# Antibody substitutions against a bacterial Clan AA aspartic protease

The target, a bacterial Clan AA aspartic protease: MGLVTAKIQLKNPRESSLRPVEVEALADSGAVHLCIPKHVQLQLDLDEIDRKEVTLADGSKKKVPYVGPIEVRFKNRVGFTGALVMGDQTLLGAIPMEDMDLVITPRDRKPDINPESPNIATSIVK

The starting Fv, with heavy (HC) and light (LC) chains each numbered sequentially: VH: EVQLVQSGAEVKKPGESLKISCKGSGYISRSMLIGWVRQMPGKGLEWMGIIIVYFSLTRYSPSFQGQVTISADKSITTAYLQWSSLKASDTAMYYCARFDFSKKKVYWGQGTLVTVSS VL: DIVMTQTPLSSPVTLGQPASISCRSSQSPDELIQDTFLSWLQQRPGQPPRLLIYDISNRASGVPDRFSGSGAGTDFTLKISRVEAEDVGVYYCMQASLDSVTFGGGTKVEIK

Here is the predicted structure of the unmutated complex.
């Protein structure tokens, strides 16, 4: 069984001439923010707007850049958020999922349907 | 159930400055988009511009570019519409509206009446 | 810029009779970009606008089923199957995208 992934588009809304970047993102309801690798930040020319302290898996703490704004698109849904610049894989955390009204369809849990948005409800499925 | 609460009615003279506000209730979203709309007496709705509140990213209607300033204070989830020098022709009702492009919905504030007269 | 042409400008209607409002866009939402959507707004006398129909045909919360929206391409229609006294007001179509918002000129519905 694999982790839940989604193909998403990321765009810098301040730079309309830059092409969107399509990435395979790991959907992780346990994470808070969108996370992107450094090369994605550079490709989209994203400005640092803050620095945030994060606790890594080994318990250590690190300050990482928080960059944006980023236009995030999945299927017919769109949201705006910032992202932590860290790691080598894009992570789709709770904030961007909530902003786009997305739910995780659990593969390792019981199936859940989002009945509140039936015409535009979208699930991330692996 | 998004609610937008606008500041109260204003009576001003030509040449005065003015800043009116639109406060969103509830959860602060990075995708909170607030638009401003003018309705002159007896006339229809005119889009003035939009702001992504969290990032202060603004886009103006060409008709209003340079005529007003749209700004925001994300710490209190508030958007602003500002004039540096009011004209009598600025007399109108001003609405803010929250746009949700994922759900394709729009939510309206109650309006702020601005009256500019000698 | 997109132009939204709304007809009729005024629609006096006998209570219980239908009303139909047309909105024509100079450019189709489908041709422009993703995230463009077409809505209908109701503005009762002395009140702010209220979302009535979103994304062409979906009724907003609390909107009676006598209201329906339809359309495709550049032509869109709002229908009220049986006009009631509380339906008096001005109706606007709206085409919205992240880059611009355009309103129709409005249609005044009134009871004769």
């Amino acid at each position: 069984m694999g982790l839940v992934t989604a193909k998403i588009q990321l765009k810098n809304p301040r730079e309309s001439s830059l092409r969107p970047v399509e990435v395979e993102a790991l959907a992780d309801s346990g994470a808070v923010h969108l996370c992107i690798p450094k090369h994605v930040q550079l490709q989209l020319d994203l400005d640092e707007i803050d620095r945030k302290e994060v606790t890594l898996a080994d318990g250590s703490k690190k300050k990482v850049p928080y960059v944006g704004p980023i236009e995030v698109r999945f299927k017919n849904r769109v949201g705006f958020t910032g992202a932590l610049v860290m790691g080598d894989q894009t992570l789709l955390g709770a904030i961007p999922m909530e902003d786009m009204d997305l739910v995780i369809t659990p593969r390792d849990r019981k199936p859940d349907i989002n009945p509140e948005s039936p015409n535009i409800a979208t699930s991330i499925v692996k | 159930e998004v609610q937008l609460v606008q500041s109260g009615a204003e009576v001003k003279k030509p040449g005065e400055s003015l800043k009116i506000s639109c406060k969103g209730s509830g959860y602060i979203s990075r995708s909170m988009l607030i638009g401003w709309v003018r309705q002159m007496p007896g006339k229809g709705l005119e889009w003035m511009g939009i702001i992504i509140v969290y990032f202060s990213l603004t886009r103006y209607s060409p008709s209003f570019q340079g005529q007003v300033t749209i700004s925001a204070d994300k710490s209190i989830t508030t958007a602003y519409l500002q004039w540096s020098s009011l004209k009598a022709s600025d007399t109108a009702m001003y609405y803010c509206a929250r746009f949700d492009f994922s759900k394709k919905k729009v939510y309206w504030g109650q309006g702020t009446l601005v009256t500019v007269s000698s | 810029d997109i132009v939204m042409t709304q007809t009729p400008l005024s629609s006096p209607v006998t209570l219980g009779q239908p009303a139909s409002i047309s909105c024509r866009s100079s450019q189709s939402p489908d041709e422009l970009i993703q995230d463009t959507f077409l809505s209908w707004l109701q503005q009762r006398p002395g009140q702010p606008p209220r979302l009535l129909i979103y994304d062409i045909s979906n009724r907003a919360s609390g909107v009676p089923d006598r209201f329906s929206g339809s359309g495709a391409g550049t032509d869109f229609t709002l229908k009220i199957s049986r006009v009631e006294a509380e339906d008096v007001g001005v109706y606007y179509c709206m085409q919205a995208s992240l880059d611009s918002v355009t309103f129709g000129g409005g249609t005044k519905v009134e009871i004769k």

All structures and outcomes here are computed predictions, plausible but untested by experiment.

## 1. HC Ser102Tyr and LC Gln34Asp

With the starting Fv as the reference, what do HC Ser102Tyr and LC Gln34Asp do?

Predicted affinity decreases sharply. HC Ser102, in CDR-H3, hydrogen-bonds to the backbone of target Val78, while LC Gln34 has no steady partner. The mutant cannot be placed reliably on the target. Tyrosine may be too bulky so near the target's backbone, but either substitution could be responsible.

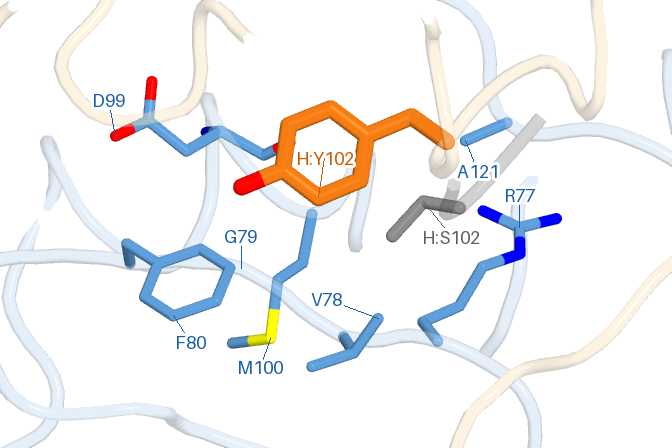
HC Ser102Tyr near target Val78 and Asp99, with the old side chain gray, the new one orange and target residues blue. Throughout, dashed lines are the polar contacts of just the one model drawn; the text counts only contacts that most of the models share.

## 2. HC Leu57Ile

Does moving a side-chain branch with HC Leu57Ile matter?

It is expected to hurt. This CDR-H2 leucine rests against target Pro13, and isoleucine reaches target Arg14 and Pro69 as well. The wider contact does not explain the decline.

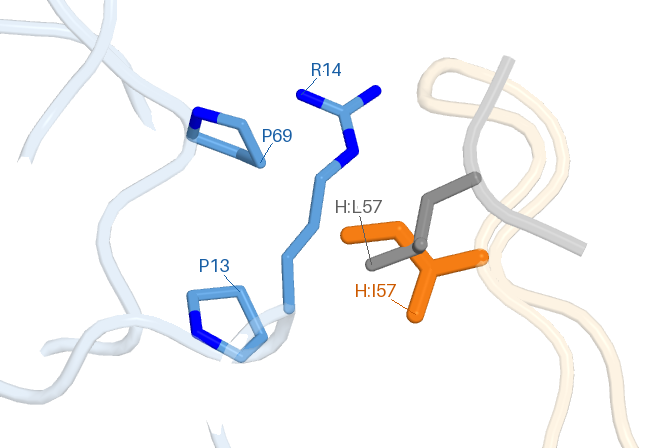
HC Leu57Ile beside target Pro13, Arg14 and Pro69.

## 3. HC Ser31Trp and LC Gln34Trp

How does the Fv respond to HC Ser31Trp with LC Gln34Trp?

It is predicted to bind far more weakly. HC Ser31, in CDR-H1, hydrogen-bonds to the backbone of target Phe80 and lies against target Asp99. An indole may not fit there, though the mutant has no dependable pose and the LC substitution could also contribute.

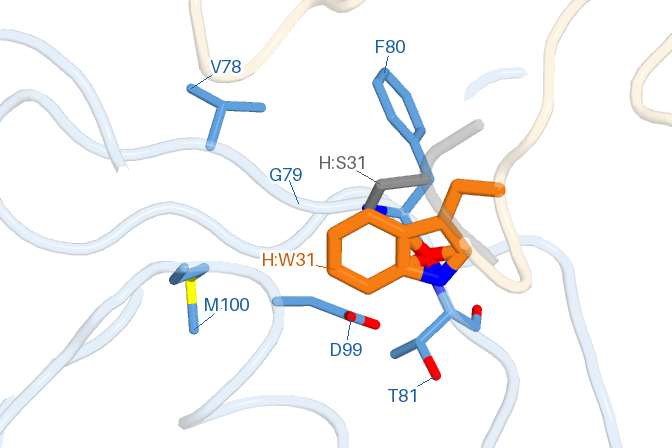
HC Ser31Trp near target Phe80 and Asp99.

## 4. HC Arg30Phe and HC Ser31Tyr

What if HC Arg30Phe and HC Ser31Tyr put neighboring rings in CDR-H1?

The mutant is inferior by the score. HC Arg30 hydrogen-bonds to target Tyr66 and touches Thr81, whereas phenylalanine only grazes target Lys52 and Tyr66. HC Tyr31 meets target Phe80, Thr81 and Ile95, trading serine's backbone hydrogen bond for a bond to Thr81. HC Ser102 also loses its bond to target Val78. The new packing seemingly fails to repay these polar losses.

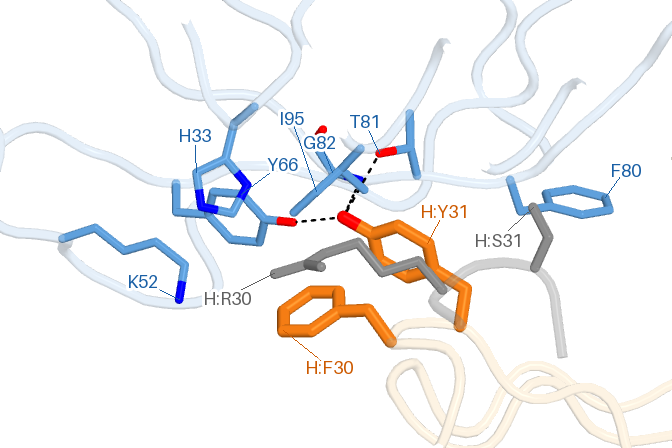
HC Arg30Phe and Ser31Tyr with target Tyr66, Phe80, Thr81 and Ile95.

## 5. HC Leu33Ser, HC Phe55Tyr and HC Phe101Arg

What follows when HC Leu33Ser, Phe55Tyr and Phe101Arg add polarity?

Predicted affinity decreases greatly. In the reference, HC Leu33 and Phe55 both lean on target Phe80, and HC Phe101 brushes target Val78. Polar groups probably suit these hydrophobic strand residues poorly, but the mutant's pose is uncertain and no single substitution can be blamed.

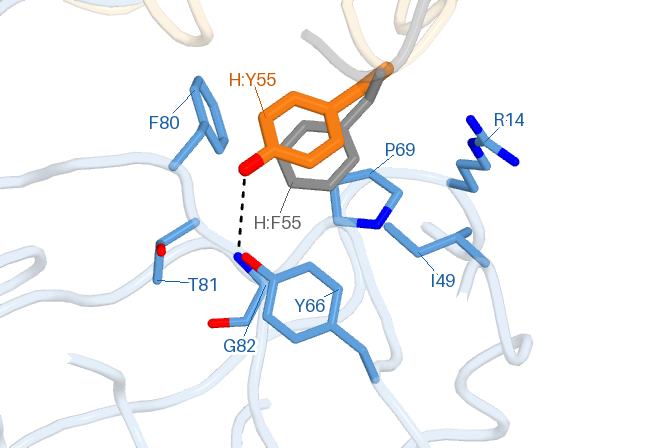
HC Phe55Tyr among target Ile49, Pro69, Phe80 and Thr81.

## 6. HC Arg30Lys

HC Arg30Lys keeps the positive charge, so what changes?

Predicted affinity stays about level, and arginine is retained. Lysine lies against target Tyr66 and Thr81, giving up the hydrogen bond to Tyr66 but also the close approach to positively charged target Lys52. These effects may cancel.

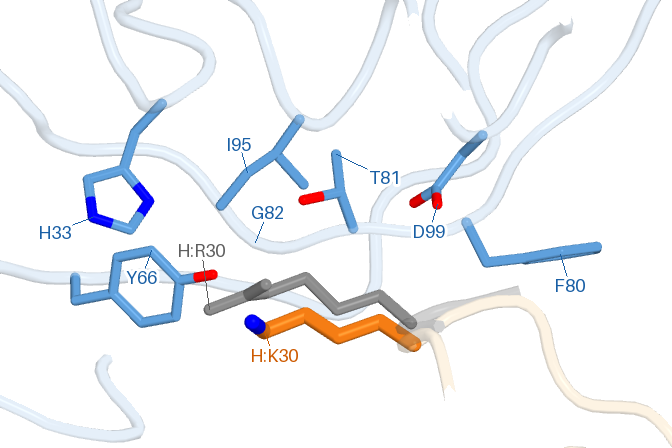
HC Arg30Lys beside target Tyr66 and Thr81.

## 7. HC Ser102Asn

How does an amide fare in CDR-H3, with HC Ser102Asn?

The mutant is predicted to bind more tightly and becomes the reference. Asparagine preserves the hydrogen bond to the target's Val78 backbone, adds one to target Asp99 and rests against target Arg77. Elsewhere, LC Asp55 gains a bond to target Asn119, while HC Leu33 leaves target Phe80. A modestly longer polar side chain appears to bridge the target's strand and helix without crowding them.

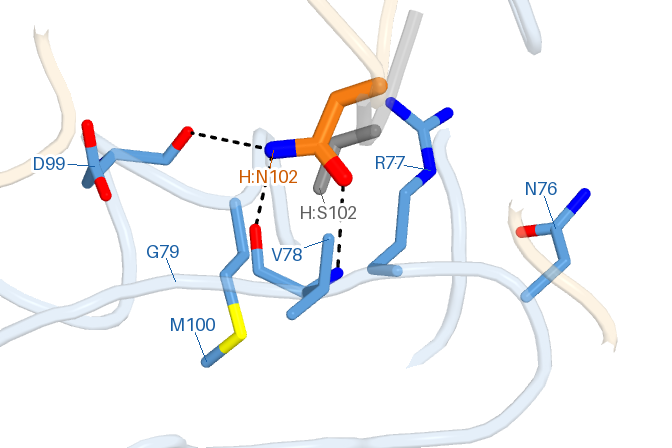
HC Ser102Asn with target Arg77, Val78 and Asp99.

## 8. HC Phe55Trp and LC Asn58Gln

What comes of enlarging two side chains through HC Phe55Trp and LC Asn58Gln?

The pair is expected to help, and both enter the reference. Tryptophan keeps phenylalanine's contacts with target Ile49, Pro69, Phe80 and Thr81, extends to Gly68 and Gly82, and hydrogen-bonds to the Phe80 backbone. LC Gln58 loses asparagine's faint contact with target Asn119. The indole is the more visible explanation, although its effect is not isolated.

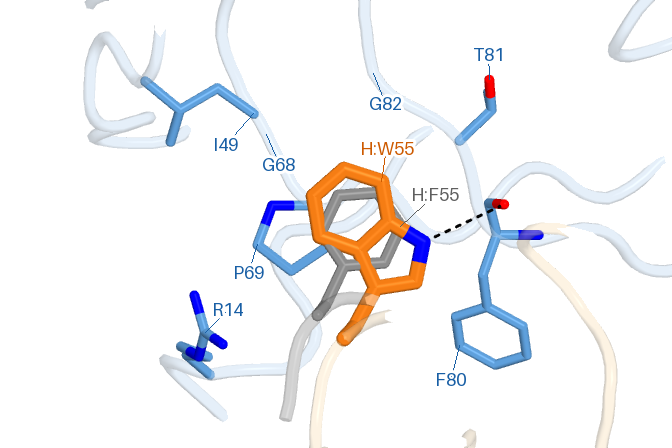
HC Phe55Trp among target Ile49, Gly68, Pro69, Phe80 and Gly82.

## 9. HC Ser31Pro, LC Asp35Gly and LC Leu98Ile

How do HC Ser31Pro, LC Asp35Gly and LC Leu98Ile act together?

Predicted affinity decreases. Proline touches target Phe80 and Asp99 but lacks serine's hydrogen bond, and HC Ser29 loses its own bond to Asp99. Glycine removes the salt bridge to target Arg73. LC Ile98 holds target Phe80 but releases Val78. Any of these losses could matter.

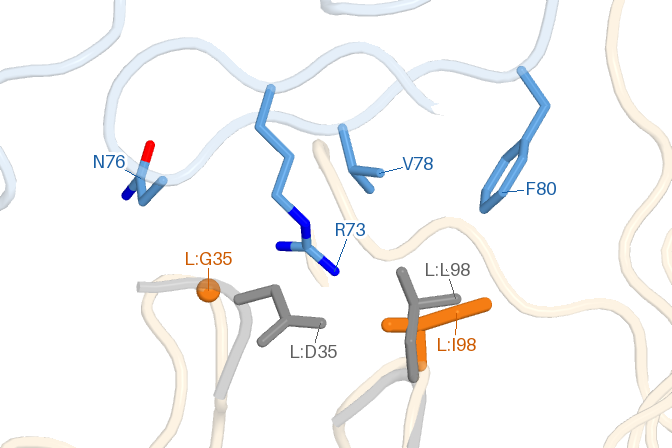
LC Leu98Ile and Asp35Gly with target Arg73, Asn76, Val78 and Phe80.

## 10. HC Phe101Met

What happens when HC Phe101Met swaps a ring for a flexible chain?

The score hardly moves, so the reference stands. Phenylalanine only skims target Asn76 and Val78, and methionine skims Val78, suggesting that neither contributes much to the interface.

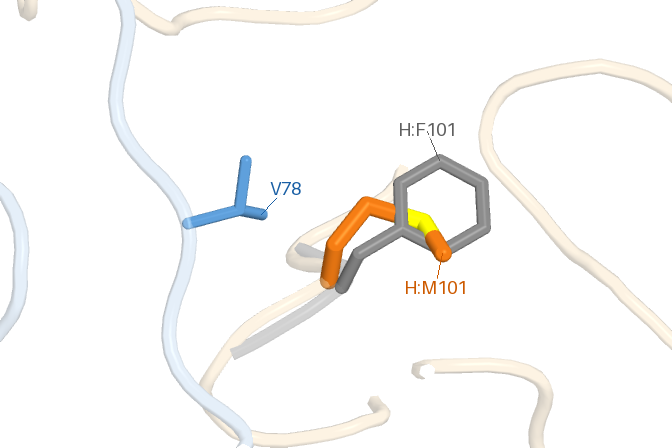
HC Phe101Met near target Val78, with the old binder superimposed on the new pose.

## 11. HC Trp55His and LC Gln34Glu

What is the effect of HC Trp55His with LC Gln34Glu?

This mutant is far inferior by the score. Histidine keeps the hydrogen bond to the target's Phe80 backbone but no longer reaches target Ile49, Gly68 or Gly82. LC Glu34 gives up contact with target Lys75 and bonds to the backbone of target Asn76. Hydrophobic coverage at HC 55 may matter more than the hydrogen bond, though the glutamate could share the blame.

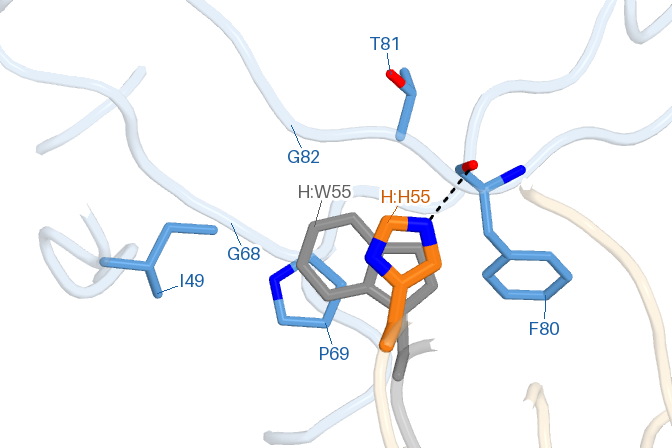
HC Trp55His with target Ile49, Gly68, Phe80 and Gly82.

## 12. HC Ile28Thr, HC Trp55Phe and LC Asp35Leu

Where do HC Ile28Thr, HC Trp55Phe and LC Asp35Leu leave the Fv?

Predicted affinity is essentially unchanged, and none is carried forward. HC Phe55 here touches only target Pro69, Phe80 and Thr81. LC Leu35 replaces the salt bridge with packing against target Arg73, Asn76, Arg77 and Val78, which may offset the losses. HC 28 makes no lasting contact before or after.

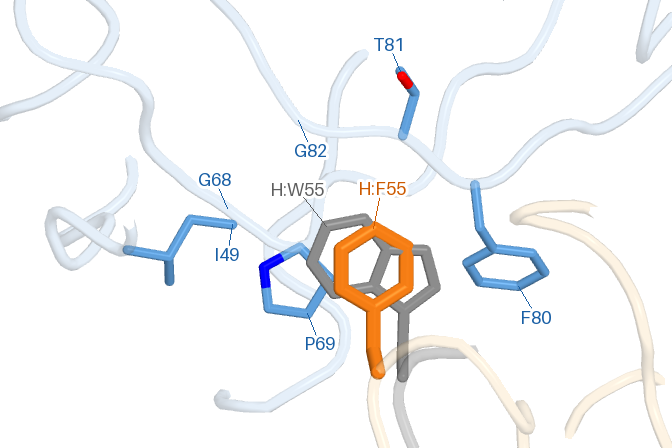
HC Trp55Phe beside target Pro69, Phe80 and Thr81.

## 13. HC Trp55Phe and LC Gln34Ile

What if HC Trp55Phe comes with LC Gln34Ile instead?

The mutant is predicted to bind more weakly. Phenylalanine reaches target Ile49 but lacks tryptophan's contacts with Gly68 and Gly82 and its bond to Phe80. LC Ile34 keeps target Asn76 and loses Lys75, while HC Leu57 slips off target Phe80. Either substitution may be the costly one.

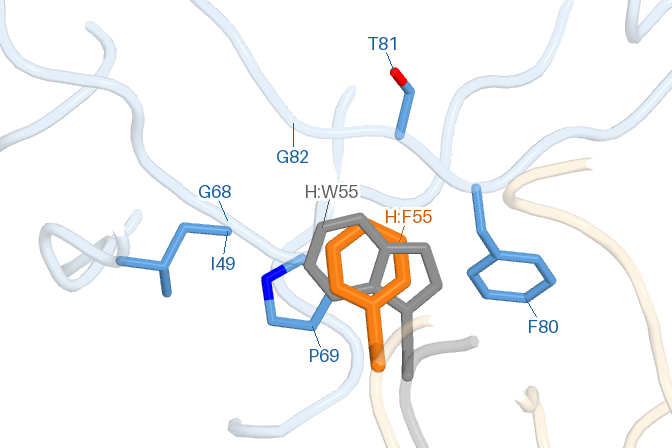
HC Trp55Phe with target Ile49, Gly68, Phe80 and Gly82.

## 14. HC Ile52Leu, HC Trp55Phe and LC Ile33Leu

And how does HC Trp55Phe fare alongside HC Ile52Leu and LC Ile33Leu?

Predicted affinity increases, making this mutant the reference. Tryptophan's extra contacts disappear again, HC Leu52 meets target Phe80 as isoleucine does, and LC 33 stays without a steady partner. However, the pose shifts: HC Arg30 settles against target Thr81 and Ile95, and HC Asn102 against target Val78. Better overall seating may be the reason, although the same Arg30 contacts also arise in mutant 13 and cannot explain the gain alone.

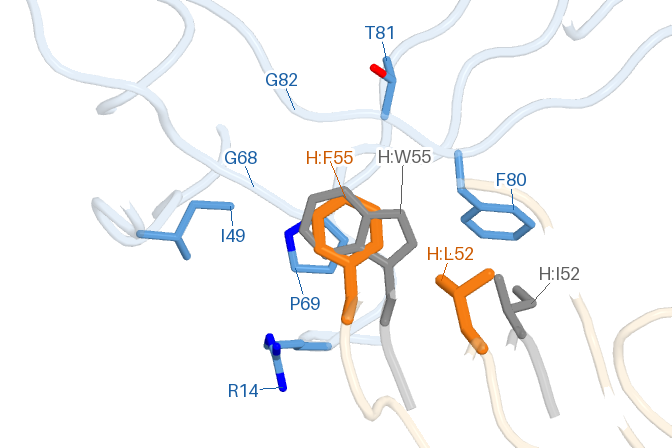
HC Trp55Phe and Ile52Leu near target Ile49, Pro69, Phe80 and Thr81.

## 15. HC Phe55Leu

What does an aliphatic side chain do here, with HC Phe55Leu alone?

It is expected to hurt badly, and phenylalanine stays. Leucine still touches target Pro69, Phe80 and Thr81 but loses Ile49, and its backbone no longer bonds to target Arg14. HC Arg30 also loses its bond to target Tyr66 and its contact with Thr81. A large ring apparently spans this patch and helps position CDR-H1.

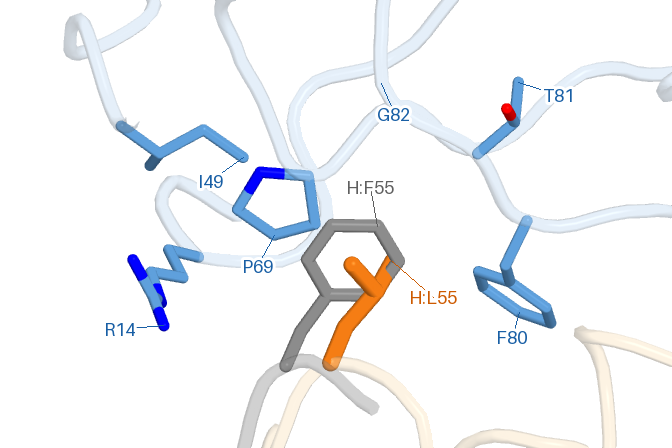
HC Phe55Leu among target Arg14, Ile49, Pro69 and Phe80.

## What the predictions favor

Mutant 14 is the best overall and is predicted to bind far more tightly than the start. It carries HC Ile52Leu, HC Ser102Asn, LC Ile33Leu and LC Asn58Gln.

Its sequence: VH: EVQLVQSGAEVKKPGESLKISCKGSGYISRSMLIGWVRQMPGKGLEWMGIILVYFSLTRYSPSFQGQVTISADKSITTAYLQWSSLKASDTAMYYCARFDFNKKKVYWGQGTLVTVSS VL: DIVMTQTPLSSPVTLGQPASISCRSSQSPDELLQDTFLSWLQQRPGQPPRLLIYDISQRASGVPDRFSGSGAGTDFTLKISRVEAEDVGVYYCMQASLDSVTFGGGTKVEIK

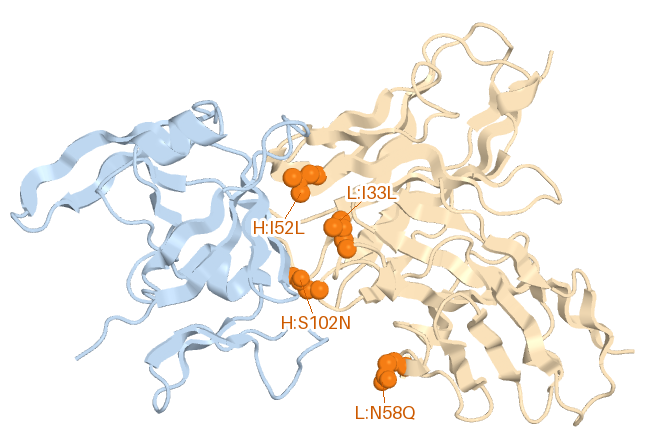
The final complex, with the target pale blue, the binder pale orange and side chains that differ from the start as orange spheres.

The predictions favor hydrophobic cover for target Phe80, supplied by HC Leu52, HC Phe55 and LC Leu98. HC 55 does best as phenylalanine or tryptophan, able to reach target Ile49, and leucine is preferred to isoleucine at HC 57.

Around that core, they favor compact polar residues that bond to the target's strand backbone: asparagine at HC 102 and, less certainly, serine at HC 31. Arginine or lysine serves at HC 30, beside target Tyr66. LC Asp35 pairs with target Arg73, though leucine may be tolerated there.

The clearest thing to avoid is leucine at HC 55. Combined substitutions also argue, less directly, against polar replacements in the core, bulky rings at HC 31 or 102, proline at HC 31, glycine at LC 35 and replacing LC Gln34.